A valine on an exposed β-strand, small and hydrophobic among charged neighbours, is the most distinctive residue of this site on an OmpA family protein from Rhodobacterales. The site also takes in nearby strands, a helix and loops, and the binder is a 66-residue miniprotein with two helices. All structures and outcomes here are model predictions, and none has been checked by experiment.

Target sequence: MRLTDDGIDRGTRFAGADIDAVAAIGSSLRFVLDGAVLFAVDSTDLRPEAQEALNASAQDIAAADLSRFRVVGHTDSTGRDDYNLTLSQGRALSVRDYLAAQPALSGVAIVAEGRGEAEPIADNETEEGRTRNRRVEIIGN

Starting binder: SAFEELERKVFESQVVLKAAFEKAWGKMPELREIGDLDNPEGKRLYAEFLAARNESKALIDEWMAQ

Predicted complex (target, then binder):
Amino acid sequence: MRLTDDGIDRGTRFAGADIDAVAAIGSSLRFVLDGAVLFAVDSTDLRPEAQEALNASAQDIAAADLSRFRVVGHTDSTGRDDYNLTLSQGRALSVRDYLAAQPALSGVAIVAEGRGEAEPIADNETEEGRTRNRRVEIIGN
Amino acid sequence: SAFEELERKVFESQVVLKAAFEKAWGKMPELREIGDLDNPEGKRLYAEFLAARNESKALIDEWMAQ
């Protein structure tokens, strides 16, 4: 999504072309993954459907030849902010643990962080914006 | 690791804060509301929580910048 209309699209691998926010800019990358693809409501357990998206992400991360990256969980503003903080942290950890188990990412250091609702990228007053805010970001330098 | 220790500190600070408010009022207010409450102990614990989060974020940012 992030690179969409400035010549780069994307963020979600299930919504069409997986044209990432990552340009070929050396060792930088950024993916935005839809939380609904990865998790059921109120869950930190990865859905079976999440595996395809995360396997593809792992391949892209490996191709970027990074030594480290971070996984950042986010929510929309619905519900309690203390709950959303805990939920987003658990979700980031689940994604981090899945990616760390991939052979293609052997030796890559991964940190997980939850931000709850603190860093929206869209308007929380619309359902469309809330959907965009319910996401996991994968960020590498 | 340093990241895991800081994230554990953030989580523990949130748990302590929640327990203090639940004991005092039977419920936890929204985090964003705590600064406006007339509860000095709650405000102190909230400040400790925010400090831990800021420290964790700064360490991660430094680590990412190599």

Each variant is made from the reference, the best design so far, and compared with it. Replacements are always in the binder, and the starting design is the first reference.

Is the target predicted to be bound less tightly after M64V? Yes, far less tightly. Near the end of the binder's second helix, M64 lies against target residues F69, R70, G140 and N141, and its backbone hydrogen-bonds to N141. The variant has no reliable placement on the target. Short, branched valine probably cannot cover the surface that methionine reaches.

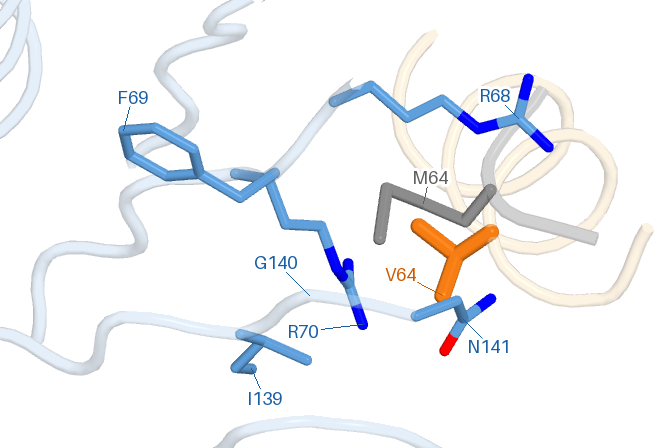
Binder replacement M64V beside target residues R68, R70 and N141, with the old side chain gray, the new one orange and the target's residues blue. These views use one predicted model apiece and draw its polar contacts as dashes; the text counts only contacts that most of the models share.

Does E7F reduce the binder's predicted affinity? Yes, it reduces it. E7, in the first helix, only grazes the target's Q89 and A112, and with phenylalanine the binding arrangement becomes uncertain. Such faint contacts do not explain the loss.

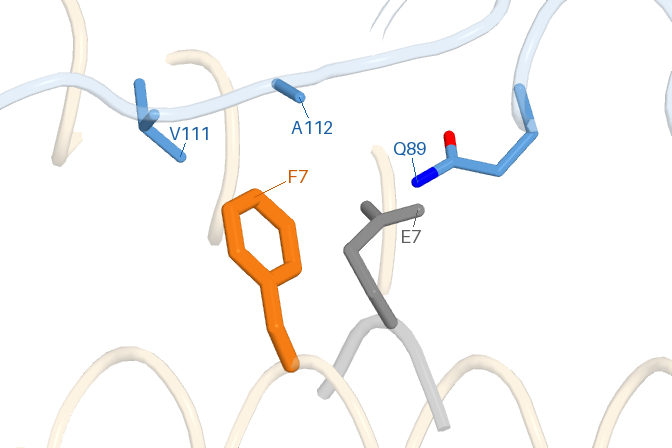
E7F laid onto the reference pose, near target residues Q89, V111 and A112.

Is the A65V variant expected to be worse at binding than the reference? Yes, it is worse. A65, at the tip of the second helix, just brushes the target's N141, and the variant cannot be placed with confidence. Valine suits a helix less well than alanine, which may matter so close to M64.

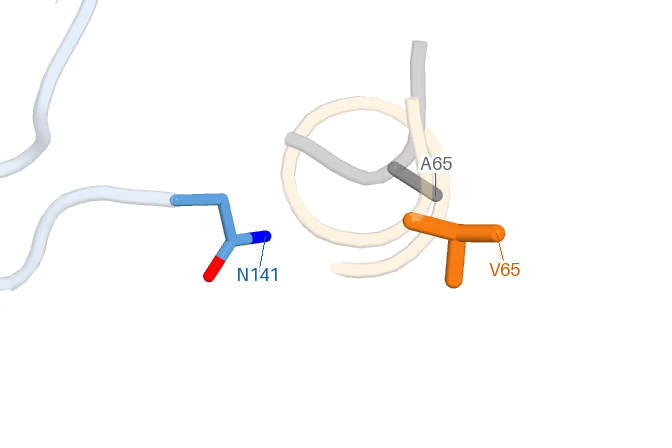
A65V laid onto the reference pose, near the target's N141.

Does M64N strengthen the binder's modelled hold on the target? No, binding gets much weaker. No dependable pose replaces the one in which methionine packs around the target's F69 and R70. Asparagine offers the same backbone for hydrogen bonding, so its shorter, polar side chain is the likely difficulty.

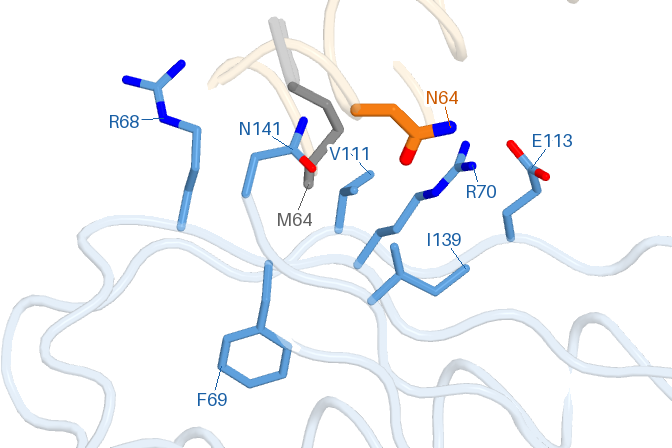
M64N laid onto the reference pose, with target residues including F69, R70 and N141.

Is the target expected to be held less tightly after Q14K? Yes, less tightly. In the first helix, Q14 hydrogen-bonds to the target's T86 and the backbone of D82. With lysine, the binder's position is unclear. Glutamine both donates and accepts hydrogen bonds, whereas lysine only donates and adds a charge, which may fit poorly in this pose.

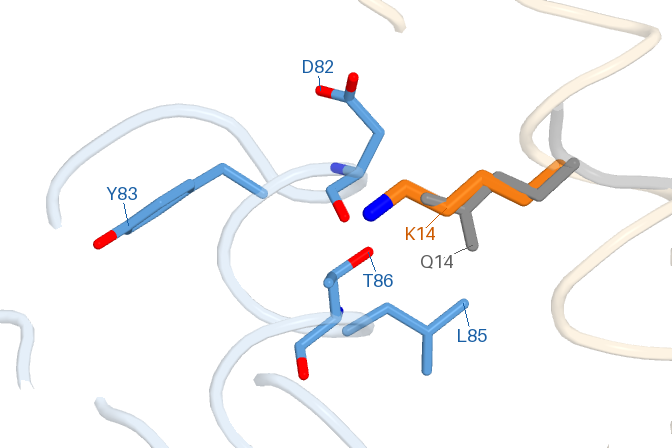
Q14K laid onto the reference pose, beside target residues D82, Y83, L85 and T86.

Does M64R lower the computed affinity? Yes, sharply, and again no convincing complex emerges. Arginine has the length to reach methionine's partners, but it would bring a positive charge close to the target's R68 and R70. With valine and asparagine also failing, the position seems to need both reach and nonpolar character.

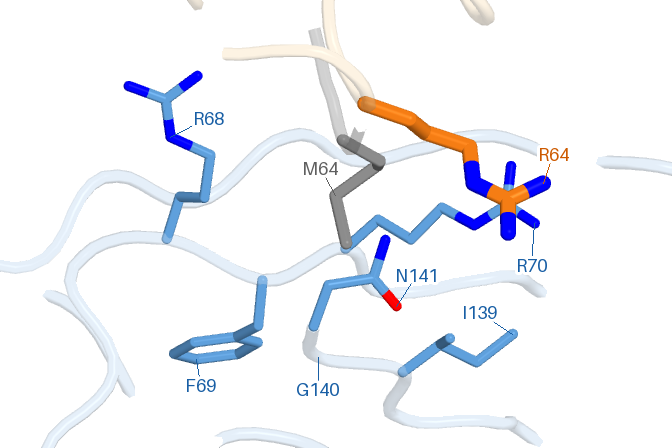
M64R laid onto the reference pose, with target residues including R68, R70 and N141.

Is the D61I variant predicted to bind worse than the reference? Yes, far worse. D61, in the second helix, forms a salt bridge with the target's R70. Isoleucine cannot pair with that charge, and the variant finds no trustworthy pose, suggesting that the bridge helps anchor this end of the binder.

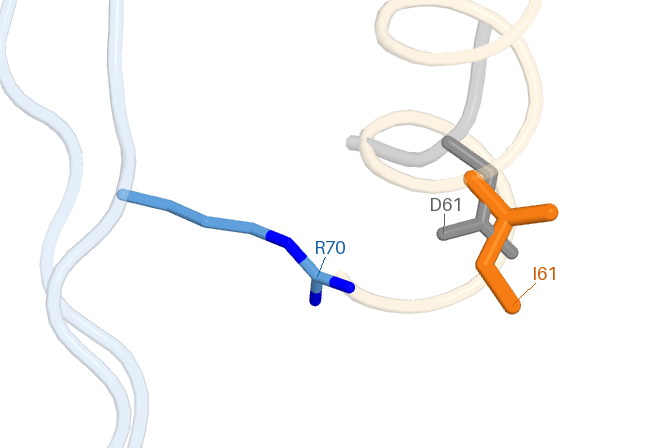
D61I beside the target's R70.

Does I60V strengthen the predicted grip on the target? No, it becomes much weaker. I60 rests on the target's strand at V111 and E113, while the valine variant's placement is uncertain. Valine is only one carbon smaller, so the packing here appears to depend on a close fit.

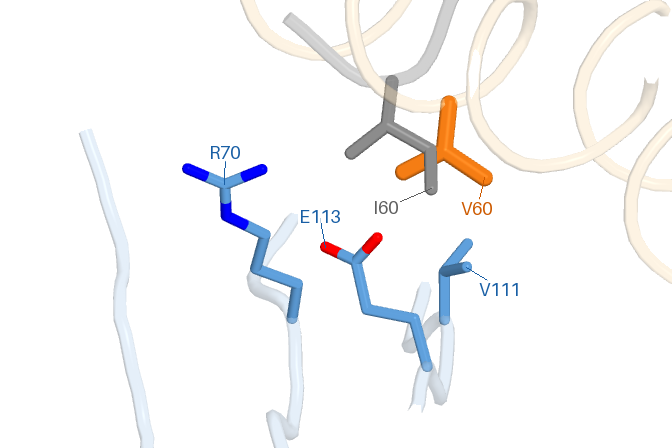
I60V beside target residues R70, V111 and E113.

Is modelled binding less tight after D61N? Yes, much less tight, with no well-defined pose. Asparagine keeps roughly the shape of aspartate and can still hydrogen-bond, but it cannot make the salt bridge to the target's R70. Together with D61I, this points to the negative charge as what counts.

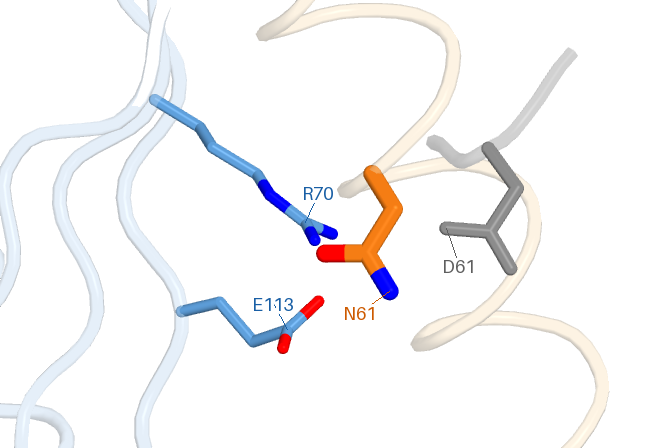
D61N laid onto the reference pose, near target residues R70 and E113.

Does L37Y reduce the expected affinity? No, it raises it greatly, and this variant becomes the reference. L37, in the loop between the binder's helices, has no lasting contact with the target. Tyrosine packs against the target's R80, plausibly because an aromatic ring makes a good surface for an arginine to lie on.

The binder also shifts. Its F3 moves from the target's V111 to R68, its F11 settles on A109 and V111, and its Q14 gives up the hydrogen bonds to D82 and T86. The gain may owe as much to this new seating as to the ring itself.

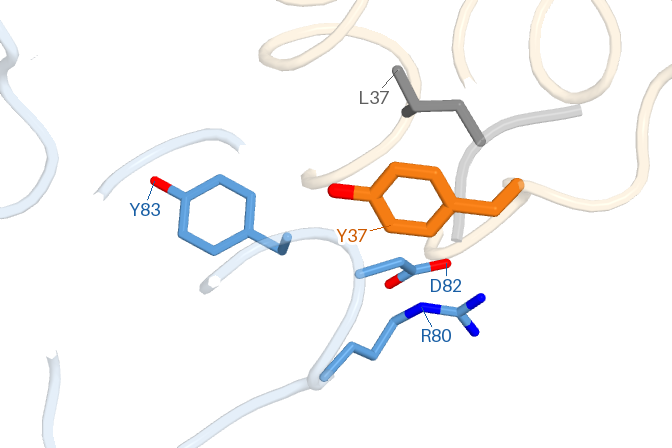
L37Y with the old binder laid onto the new pose, beside target residues R80, D82 and Y83.

Is the P29R variant a worse binder than the reference in the predictions? No, it is better, and it is carried forward as the reference, keeping Y37. In the shifted pose, neither proline nor arginine at this first-helix position touches the target steadily. The binder's M28 gains packing on the target's D82, while its F21 loses contact with T44 and its R53 with L85. The benefit looks indirect, perhaps because removing a proline lets the helix adjust.

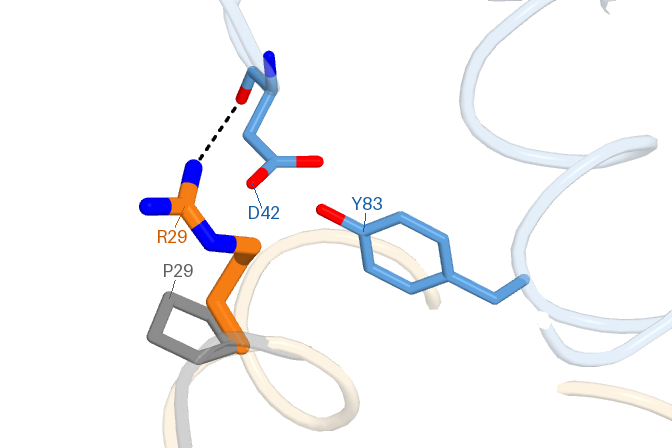
P29R near target residues D42 and Y83.

Does L17M strengthen the computed hold on the target? No, it stays roughly where it was, and the reference is kept. L17, in the first helix, packs on the target's Q89, and methionine reaches L93 as well. The binder's F21 also picks up Q89, and the backbone of its W63 hydrogen-bonds to R68. Either nonpolar side chain seems adequate, and the extra contacts bring no clear gain.

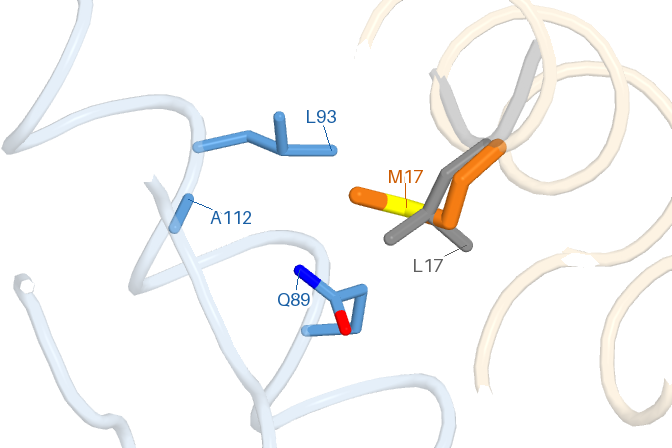
L17M beside target residues Q89, L93 and A112.

Is the target predicted to be bound less tightly after R32I? No, about equally tightly, so the reference stands. At the end of the first helix, R32 makes a salt bridge with the target's D42 and both hydrogen-bonds to and packs on Y83. Isoleucine keeps only the packing, and the binder's M28 and Y37 lose their contacts with D82 and R80. The polar links may be worth little because water competes for them.

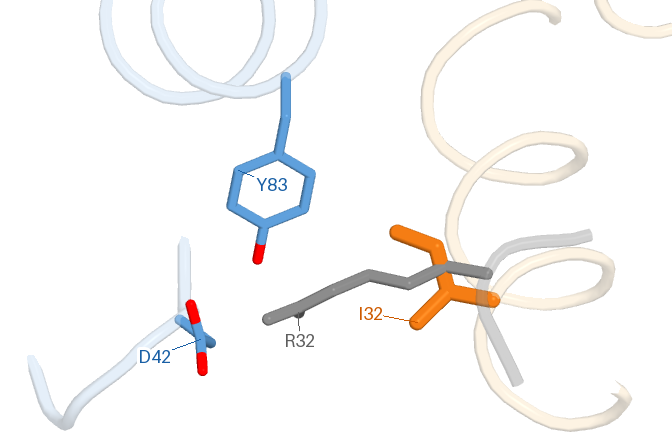
R32I beside target residues D42 and Y83.

Does Q14A reduce the modelled affinity? No, it leaves it about as it is, and is not adopted. Since the shift, Q14 hydrogen-bonds to the target's R96 and the backbone of A112, and packs on V111 and A112. Alanine keeps none of this, and the binder's K18 leaves L93, though F21 gains Q89 and W63 gains a backbone hydrogen bond to R68. Glutamine appears dispensable here; Q14K was tried in a different pose.

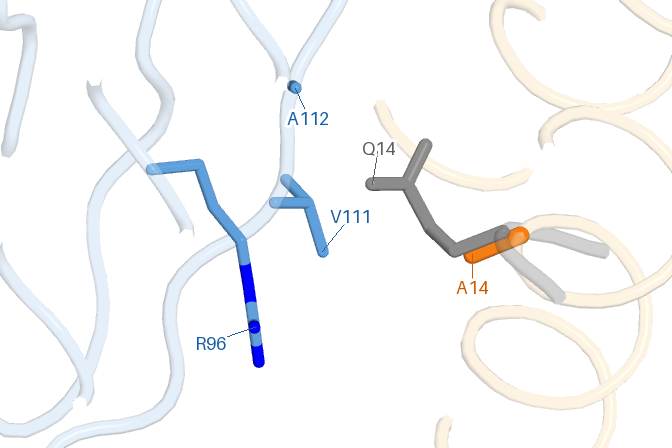
Q14A near target residues R96, V111 and A112.

Is the F11Y variant expected to bind worse than the reference? No, it is about equivalent, and F11 stays. Both rings pack from the first helix onto the target's A109. The added hydroxyl finds no steady partner, so the shared ring probably does the work.

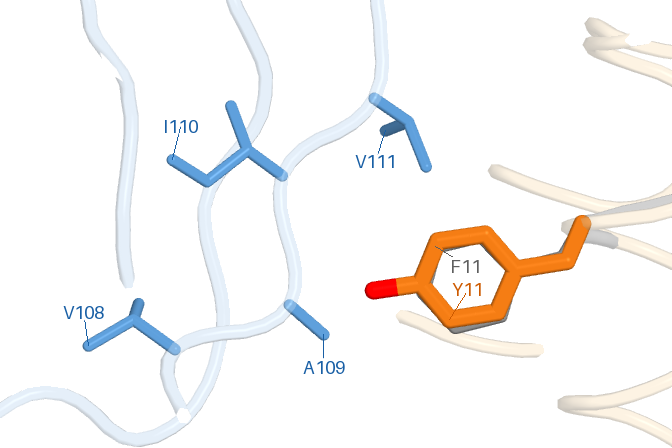
F11Y beside target residues V108, A109, I110 and V111.

Does F49S strengthen predicted binding? No, it stays much the same, and the reference is unchanged. From the second helix, F49 covers the target's L85, T86 and Q89, whereas serine makes no persistent contact. The binder's F21 gains Q89, which may partly compensate, and its R53 comes near the like-charged R115. The contacts do not fully explain why losing so large a ring costs so little.

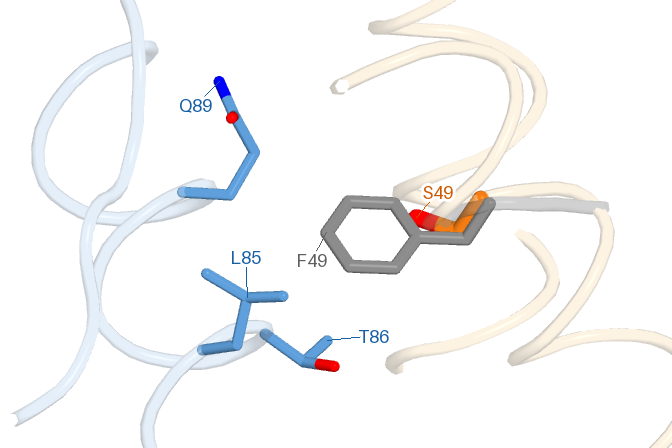
F49S beside target residues L85, T86 and Q89.

Is the computed binding less tight after R53Y? No, it is about equally tight, and R53 is retained. In the second helix, R53 hydrogen-bonds to the backbone of the target's G114. Tyrosine keeps that bond, adds one to R115 and packs on L85, Q89 and G114. The binder's F21 regains T44 and its K57 pairs with E113, but D61 loses its salt bridge to R70. These gains and losses may cancel.

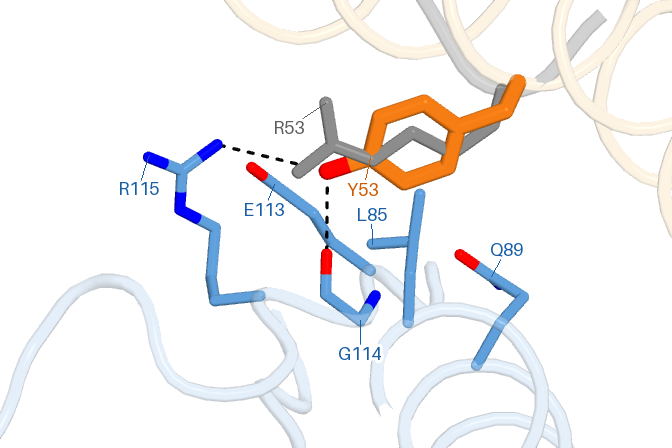
R53Y beside target residues L85, Q89, E113, G114 and R115.

The best design overall carries L37Y and P29R. It is predicted to bind far better than the starting design, with a confidently modelled interface.

Final binder: SAFEELERKVFESQVVLKAAFEKAWGKMRELREIGDYDNPEGKRLYAEFLAARNESKALIDEWMAQ

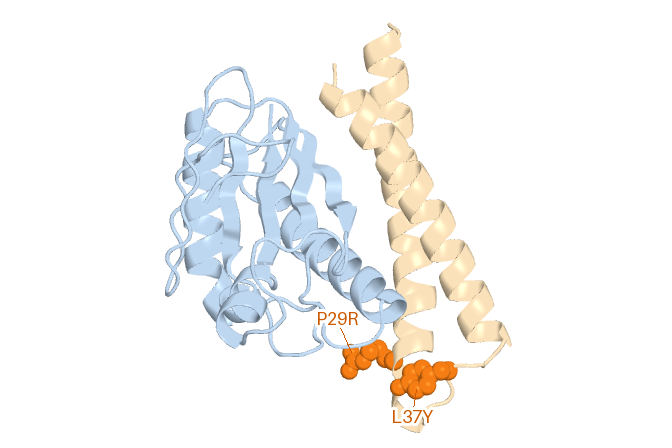
The final complex, with the target pale blue, the binder pale orange and the side chains that differ from the start as orange spheres.

For this target, the predictions favor a close fit between the end of the binder's second helix and the target's strands. That means isoleucine at 60 against V111, a negative charge at 61 facing R70, and a long, nonpolar methionine at 64 near R68 and N141. In the starting pose, they disfavor shrinking 60, neutralizing 61, and making 64 short, polar or positive. Phenylalanine at 7, lysine at 14 and valine at 65 also fare poorly there.

At the other end, they favor tyrosine at 37 by the target's R80, and arginine over proline at 29. The binder's F21 and W25 cover the target's helix and its W63 lies on the strands, though their importance is untested. In the shifted pose, positions 11, 14, 17, 32, 49 and 53 each tolerate the replacement tried, and adding contacts there does not by itself improve predicted binding.